# Mutating a nanobody against a VapC family toxin

The target is a VapC family toxin from a type II toxin-antitoxin system of Myxococcales. A structure prediction model supplies every structure and binding outcome described here, and none is measured.

Target sequence: MRLLLDTCALLWFVDDADQLSATARQQLADGDNEVFVSVASYWEIVIKYHKGRLELPCEPDEWFSAAVAEDALLDVEAPDITALHRLGSPGEHKDPFDRLLIATASRLDLAIVTSDVRFAPYGVKVVW

Starting nanobody: QVQLQESGGGLVQAGGSLRLSCAGSGRTFSKYHVAWFRQAPGKEREFVSSISSRGVPIVYRDSVKGRFTIARDNAANAVYLQMNSLKPEDTAVYYCAAIYIMEGERYWGQGTQVTVSS

The two are predicted to dock like this:
């Protein structure tokens, strides 16, 4: 499968957190799966770090690069500005980072690893 | 809640070695990322090295790469910093920190003094 981590799933995966579901954990550990992360998640993490809403053991760029390399994550750098503009609102999903992830997953045909039920109404495949 | 206790500091001559220990309390210590920081007199606290809760990845400050090695032993609830080829510039109080990223948790030990004489 080709998987896109949402920001919370990425953080729970790196922390080895119990909040990561058994299904998500199995899919992320499966060597036949390609696991993607978006620059949108990196940006959300940087914002939260500067606001004091999360702690990192080192600077955000060093932390993210080390995590990506260790878990062989594939970086999706290009913003999807056209898909974002045309993305509907079947739910009241207001988080701009989540909307970018949905648009990216839809364009690249990725399944989103997320616990947030509000992703499915956009027609993206959800793994949890 | 995690409590940390550093040990292993002391006085050593340049070129010598010390091994610092960061002992964690509680069975959840293995879930924390651990980092070493140091603070010399009149300077800001600076990052030295970190080890993820899973044991990798490991990060080093450039000035200690090749001289310092961080390791963890989850059975002993401890993280170690092996410091080789010590220089007078390494003189500082060394602190360990336990970090749980998602919850914004950071806990500090009380520090251990490392003094490197010429």
């Amino acid at each position: 499968m080709r998987l896109l981590l949402d920001t919370c799933a990425l953080l729970w995966f790196v922390d080895d957190a119990d909040q990561l579901s058994a299904t998500a954990r199995q899919q992320l550990a499966d060597g036949d799966n390609e696991v993607f992360v978006s620059v949108a998640s990196y940006w959300e993490i940087v914002i939260k770090y500067h606001k004091g809403r999360l702690e990192l053991p080192c600077e955000p760029d060093e932390w993210f690069s080390a995590a990506v390399a260790e878990d062989a994550l594939l970086d999706v750098e290009a913003p999807d500005i056209t898909a974002l503009h045309r993305l509907g609102s079947p739910g009241e999903h207001k988080d701009p980072f989540d909307r970018l992830l949905i648009a990216t997953a839809s364009r690249l045909d990725l399944a989103i690893v997320t616990s947030d039920v509000r992703f499915a109404p956009y027609g993206v495949k959800v793994v949890w | 809640q995690v409590q940390l206790q550093e040990s292993g500091g002391g006085l050593v001559q340049a070129g010598g070695s010390l091994r610092l220990s960061c002992a964690g309390s509680g069975r959840t210590f293995s879930k924390y990322h651990v980092a070493w920081f140091r603070q010399a007199p009149g300077k800001e606290r600076e990052f030295v090295s970190s080890i993820s809760s899973r044991g990798v990845p490991i990060v080093y400050r450039d000035s200690v790469k090749g001289r310092f090695t961080i390791a963890r032993d989850n059975a002993a609830n401890a993280v170690y910093l092996q410091m080789n080829s010590l220089k007078p510039e390494d003189t500082a109080v060394y602190y360990c920190a336990a970090i749980y990223i998602m919850e914004g948790e950071r806990y500090w030990g009380q520090g251990t003094q490392v003094t490197v004489s010429s």

The site spans target residues 8–25 and 53–71, a mix of helices and loops. It combines hydrophobic side chains, such as V14, P57 and W63, with acidic ones, such as D15, D16, E55, E70 and D71.

Numbering runs sequentially along each chain, without an antibody scheme. Every mutation is in the nanobody, and each mutant is made from and compared with the current lead, initially the starting sequence.

## I99W

What happens when I99 in CDR3 becomes tryptophan?

The mutant is predicted to bind far more weakly and is dropped. Isoleucine rests against target E55, L56 and P57. Tryptophan yields no reliable model of the complex, so crowding by its large ring is only a guess.

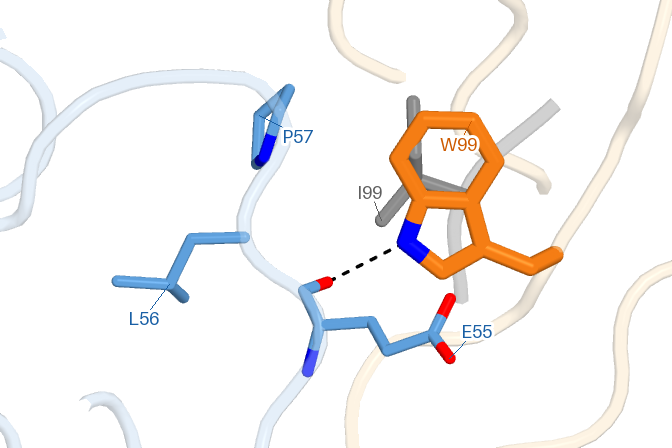
I99W beside target E55, L56 and P57, with the old side chain gray, the new one orange and target residues blue. The close-ups each come from a single predicted structure, whose polar contacts are dashed; only those that persist from model to model count as bonds in the text.

## R106Y

How does tyrosine fare in place of CDR3's R106?

Predicted binding is much weaker, so arginine stays. It forms a salt bridge with target E55 and a hydrogen bond to the backbone of target L56. The mutant cannot be placed with confidence, but neutral tyrosine could not preserve that charge pairing.

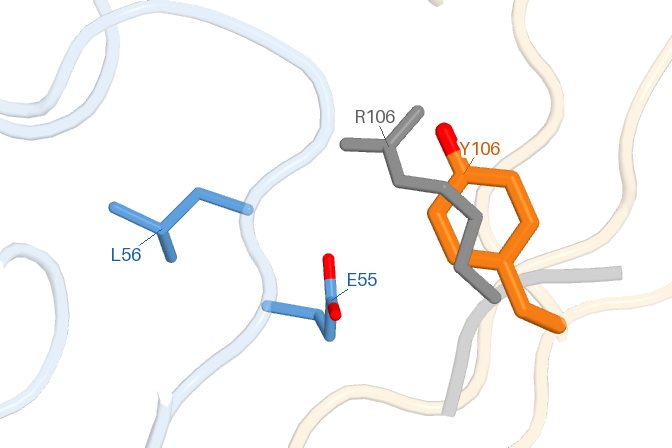
R106Y with target E55 and L56.

## H33T

What does threonine do at H33 in CDR1?

This mutant is predicted to bind more tightly and becomes the current lead. Histidine lies against target V14 and P57 and hydrogen-bonds to target D15, while threonine keeps only the P57 contact. Nanobody M102 also loses a bond to D15, but nanobody R54 gains target F13 and nanobody P57 gains target A67. The smaller side chain may let CDR2 settle closer.

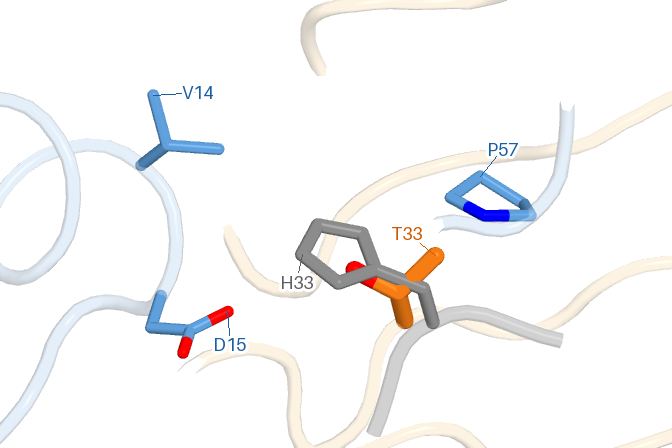
H33T with target V14, D15 and P57.

## I99K

How does lysine compare with I99?

The mutant is expected to bind far more weakly, and isoleucine remains. In the current lead it touches target E55 and P57, whereas lysine gives no dependable pose despite the nearby acid. Together with I99W, this suggests a need for a compact hydrophobic side chain.

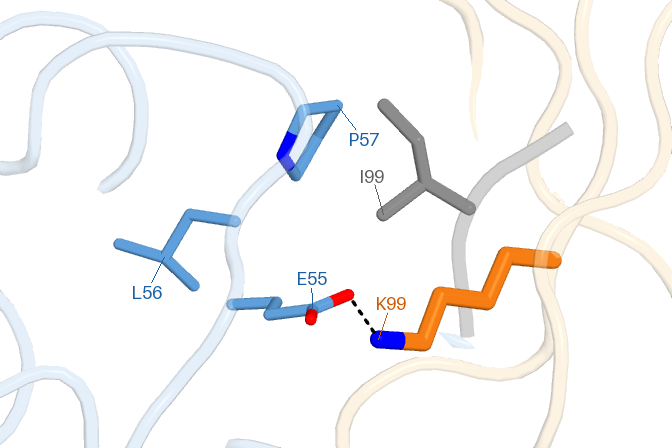
I99K with target E55, L56 and P57.

## S53G

What follows from removing the side chain of S53 in CDR2?

The mutant is predicted to bind much more tightly and takes over as the current lead. Serine hydrogen-bonds to the backbone of target D15, while glycine bonds to D15 through its own backbone. Nanobody K31 gains a salt bridge and hydrogen bond with target D16, although it also nears the positive target R25, and nanobody I101 loses contact with D15. Glycine probably allows a closer approach to this stretch.

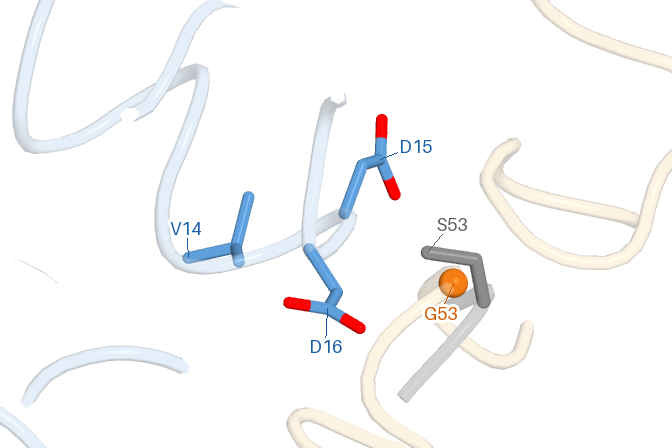
S53G with target V14, D15 and D16.

## Y32M

What about methionine for Y32 in CDR1?

Tighter binding is predicted, and the current lead now carries Y32M/H33T/S53G. Both side chains only graze target D15, and nanobody I99 loses a contact with target L56. The contacts do not explain the gain.

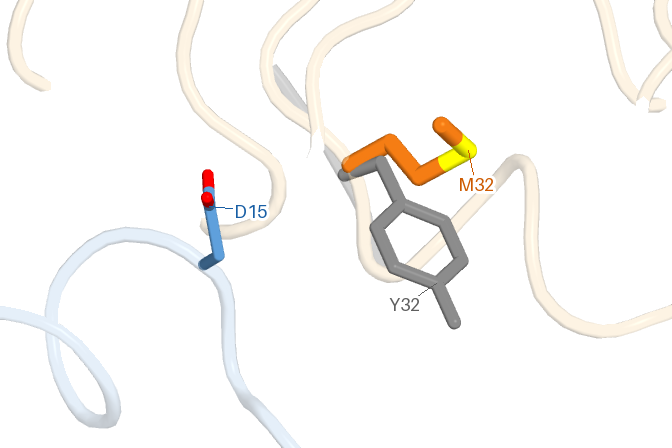
Y32M with target D15.

## G53D

How does aspartate behave at G53?

This mutant is predicted to bind far more weakly, so glycine is kept. Its backbone bonds to target V14 and D15. Aspartate bonds to the backbone of target D16 but brings negative charge close to both D15 and D16, and nanobody K31 loses its hold on D16. Since glycine also outdoes serine, limited room probably matters alongside repulsion.

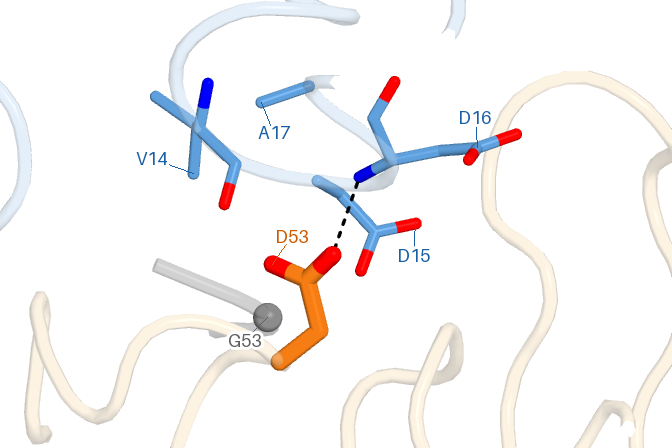
G53D with target V14, D15, D16 and A17.

## V56K

What comes of swapping V56 in CDR2 for lysine?

Predicted binding is about the same, and valine stays. It lies against target E70 and D71. Lysine touches only E70 and forms no salt bridge, a reminder that an opposite charge nearby need not pair up.

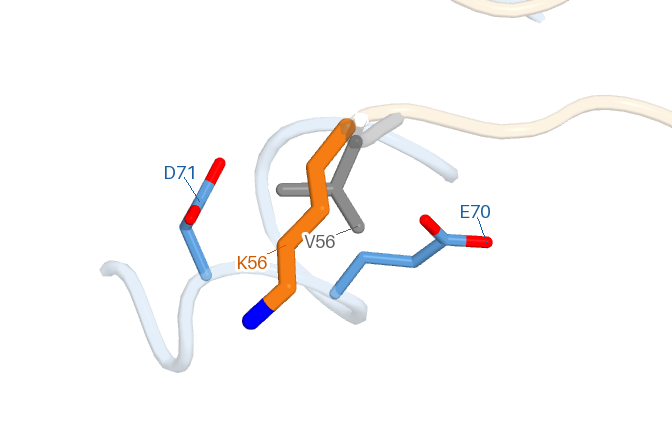
V56K with target E70 and D71.

## G104A

What does an added methyl group do at G104 in CDR3?

The mutant is predicted to bind about as tightly as the current lead and is not adopted. Glycine brushes target L54 and E55, while alanine rests on L54. There seems to be room here, with little reward for filling it.

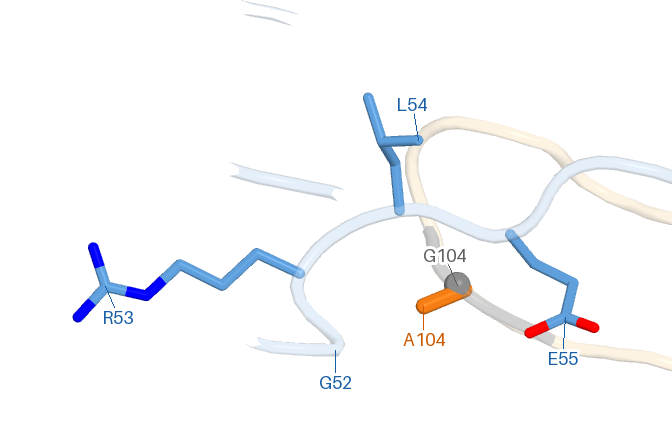
G104A with target G52, R53, L54 and E55.

## T33Y

What if T33 becomes tyrosine?

The prediction is much weaker binding, so threonine remains. In the current lead it hydrogen-bonds to target D15 and touches target P57. Tyrosine presses against D15, P57 and target W63 and bonds to W63, but the bonds to D15 vanish, as do nanobody K31's links to target D16. As with histidine, a ring here may hold the neighboring loops away from their best fit.

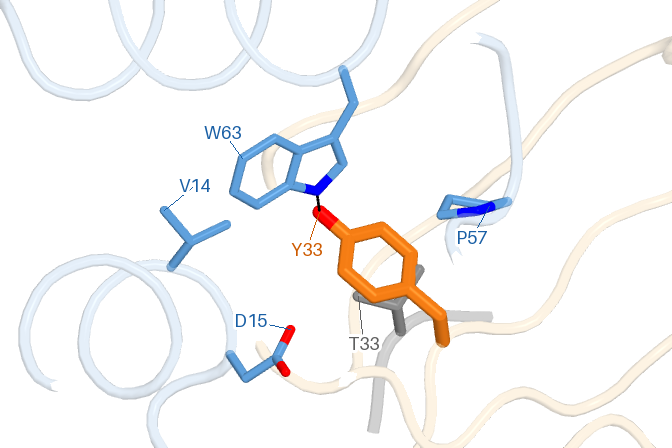
T33Y with target V14, D15, P57 and W63.

## P57R

How does arginine fare at the nanobody's P57, in CDR2?

The mutant is predicted to bind far more weakly and is set aside. Proline sits against target V14, A66 and A67. Arginine keeps V14 and forms salt bridges with target E70 and D71, but the pose shifts: nanobody K31 leaves target D16, and nanobody R54 pairs with target D18 while nearing the like-charged R25. The long side chain apparently gains its bridges at the expense of the wider fit.

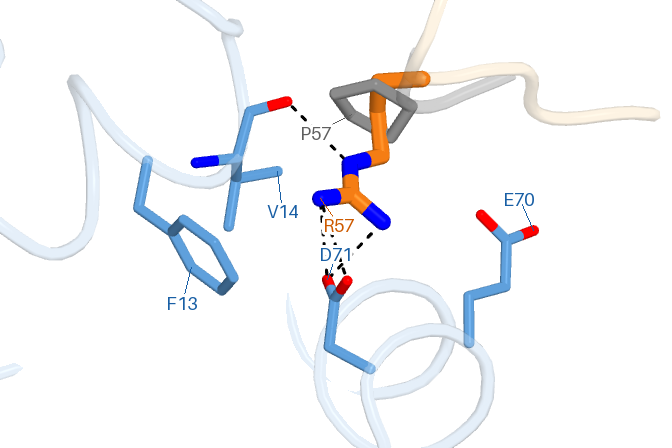
P57R with target F13, V14, E70 and D71, the old binder laid onto the new pose.

## S52N

What changes with asparagine at S52 in CDR2?

Predicted binding hardly changes, and serine is retained. It touches target V14 and bonds to its backbone. Asparagine still touches V14 but bonds to target D15 and W63 instead, while nanobody T33 loses its backbone bond to D15. The exchange seems to balance out.

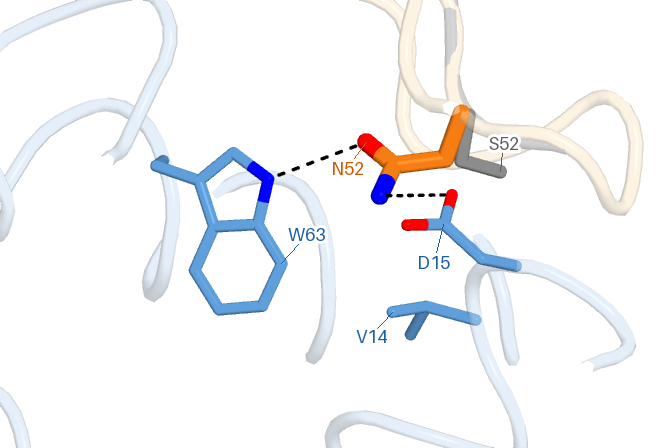
S52N with target V14, D15 and W63.

## P57G

And glycine at the nanobody's P57?

This mutant is expected to bind about equally well, leaving the current lead in place. Proline's packing on target V14, A66 and A67 dwindles to faint contact with the alanines. Nanobody V59 gains target E62, while nanobody I58 and I101 lose target E70 and L11, respectively. Set beside P57R, this suggests that avoiding bulk or charge matters more than keeping the ring.

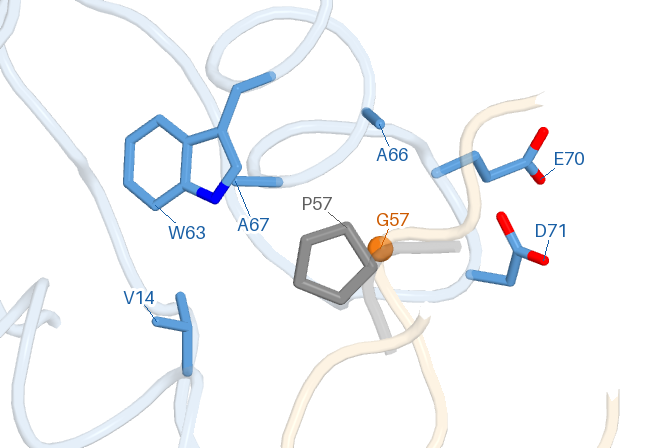
P57G with target V14, W63, A66, A67, E70 and D71.

## R54P

What is the effect of proline at R54 in CDR2?

The mutant is predicted to bind more weakly, so arginine stays. It lies along target F13, V14 and D16, bonds backbone to backbone with V14, and forms a salt bridge with target D71. Proline touches V14, D15 and D16 but has neither a charge nor a backbone NH, which plausibly accounts for the loss.

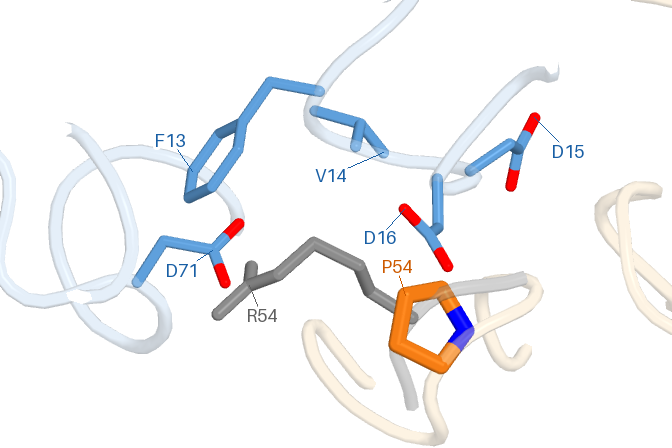
R54P with target F13, V14, D15, D16 and D71.

## G104S

How does serine compare with G104?

No appreciable change in binding is predicted, and glycine is kept. Where glycine skims target L54 and E55, serine rests on L54 and bonds to the backbone of target G52. As with alanine, extra contact here seems to count for little.

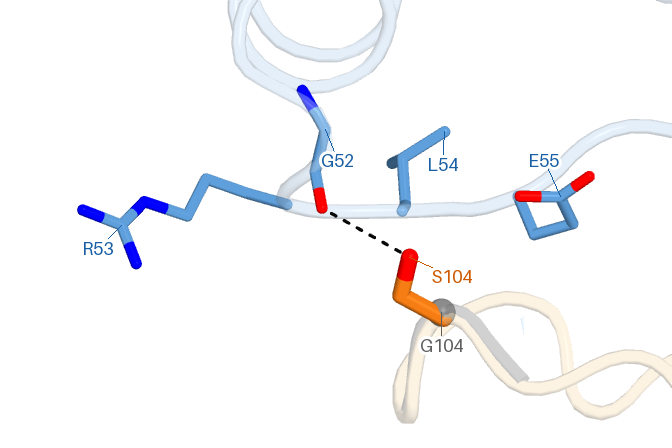
G104S with target G52, R53, L54 and E55.

## The resulting design

The best design overall is Y32M/H33T/S53G. It is predicted to bind far more tightly than the starting nanobody, with a confidently modelled interface.

Final sequence: QVQLQESGGGLVQAGGSLRLSCAGSGRTFSKMTVAWFRQAPGKEREFVSSISGRGVPIVYRDSVKGRFTIARDNAANAVYLQMNSLKPEDTAVYYCAAIYIMEGERYWGQGTQVTVSS

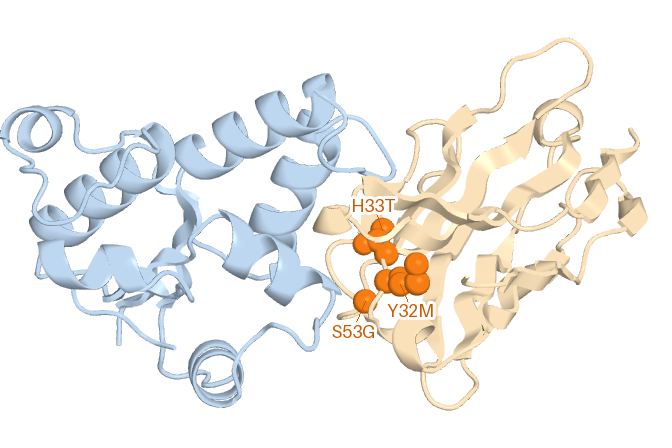
The whole final complex, with the target pale blue, the nanobody pale orange and side chains that differ from the start as orange spheres.

## What does this target want from a binder?

The predictions favor a close fit against target V14, D15 and D16, with glycine at nanobody position 53 and small, polar threonine at 33. They also favor methionine over tyrosine at 32, for reasons that remain unclear.

Positive side chains meet the target's acids: nanobody K31 pairs with D16 and D18, R54 with D71, and R106 with E55. Hydrophobic ones cover the rest: compact I99 and framework F47 lie on target P57, I101 on L11, L56 and W63, and M102 on C8, L11 and W12. Of these, only R54, I99 and R106 are probed by mutation.

The substitutions V56K, S52N, P57G, G104A and G104S are tolerated without predicted gain. The predictions argue against rings at nanobody position 33, an acid at 53, proline at 54, arginine at 57, bulk or charge at 99, and trading away the arginine at 106.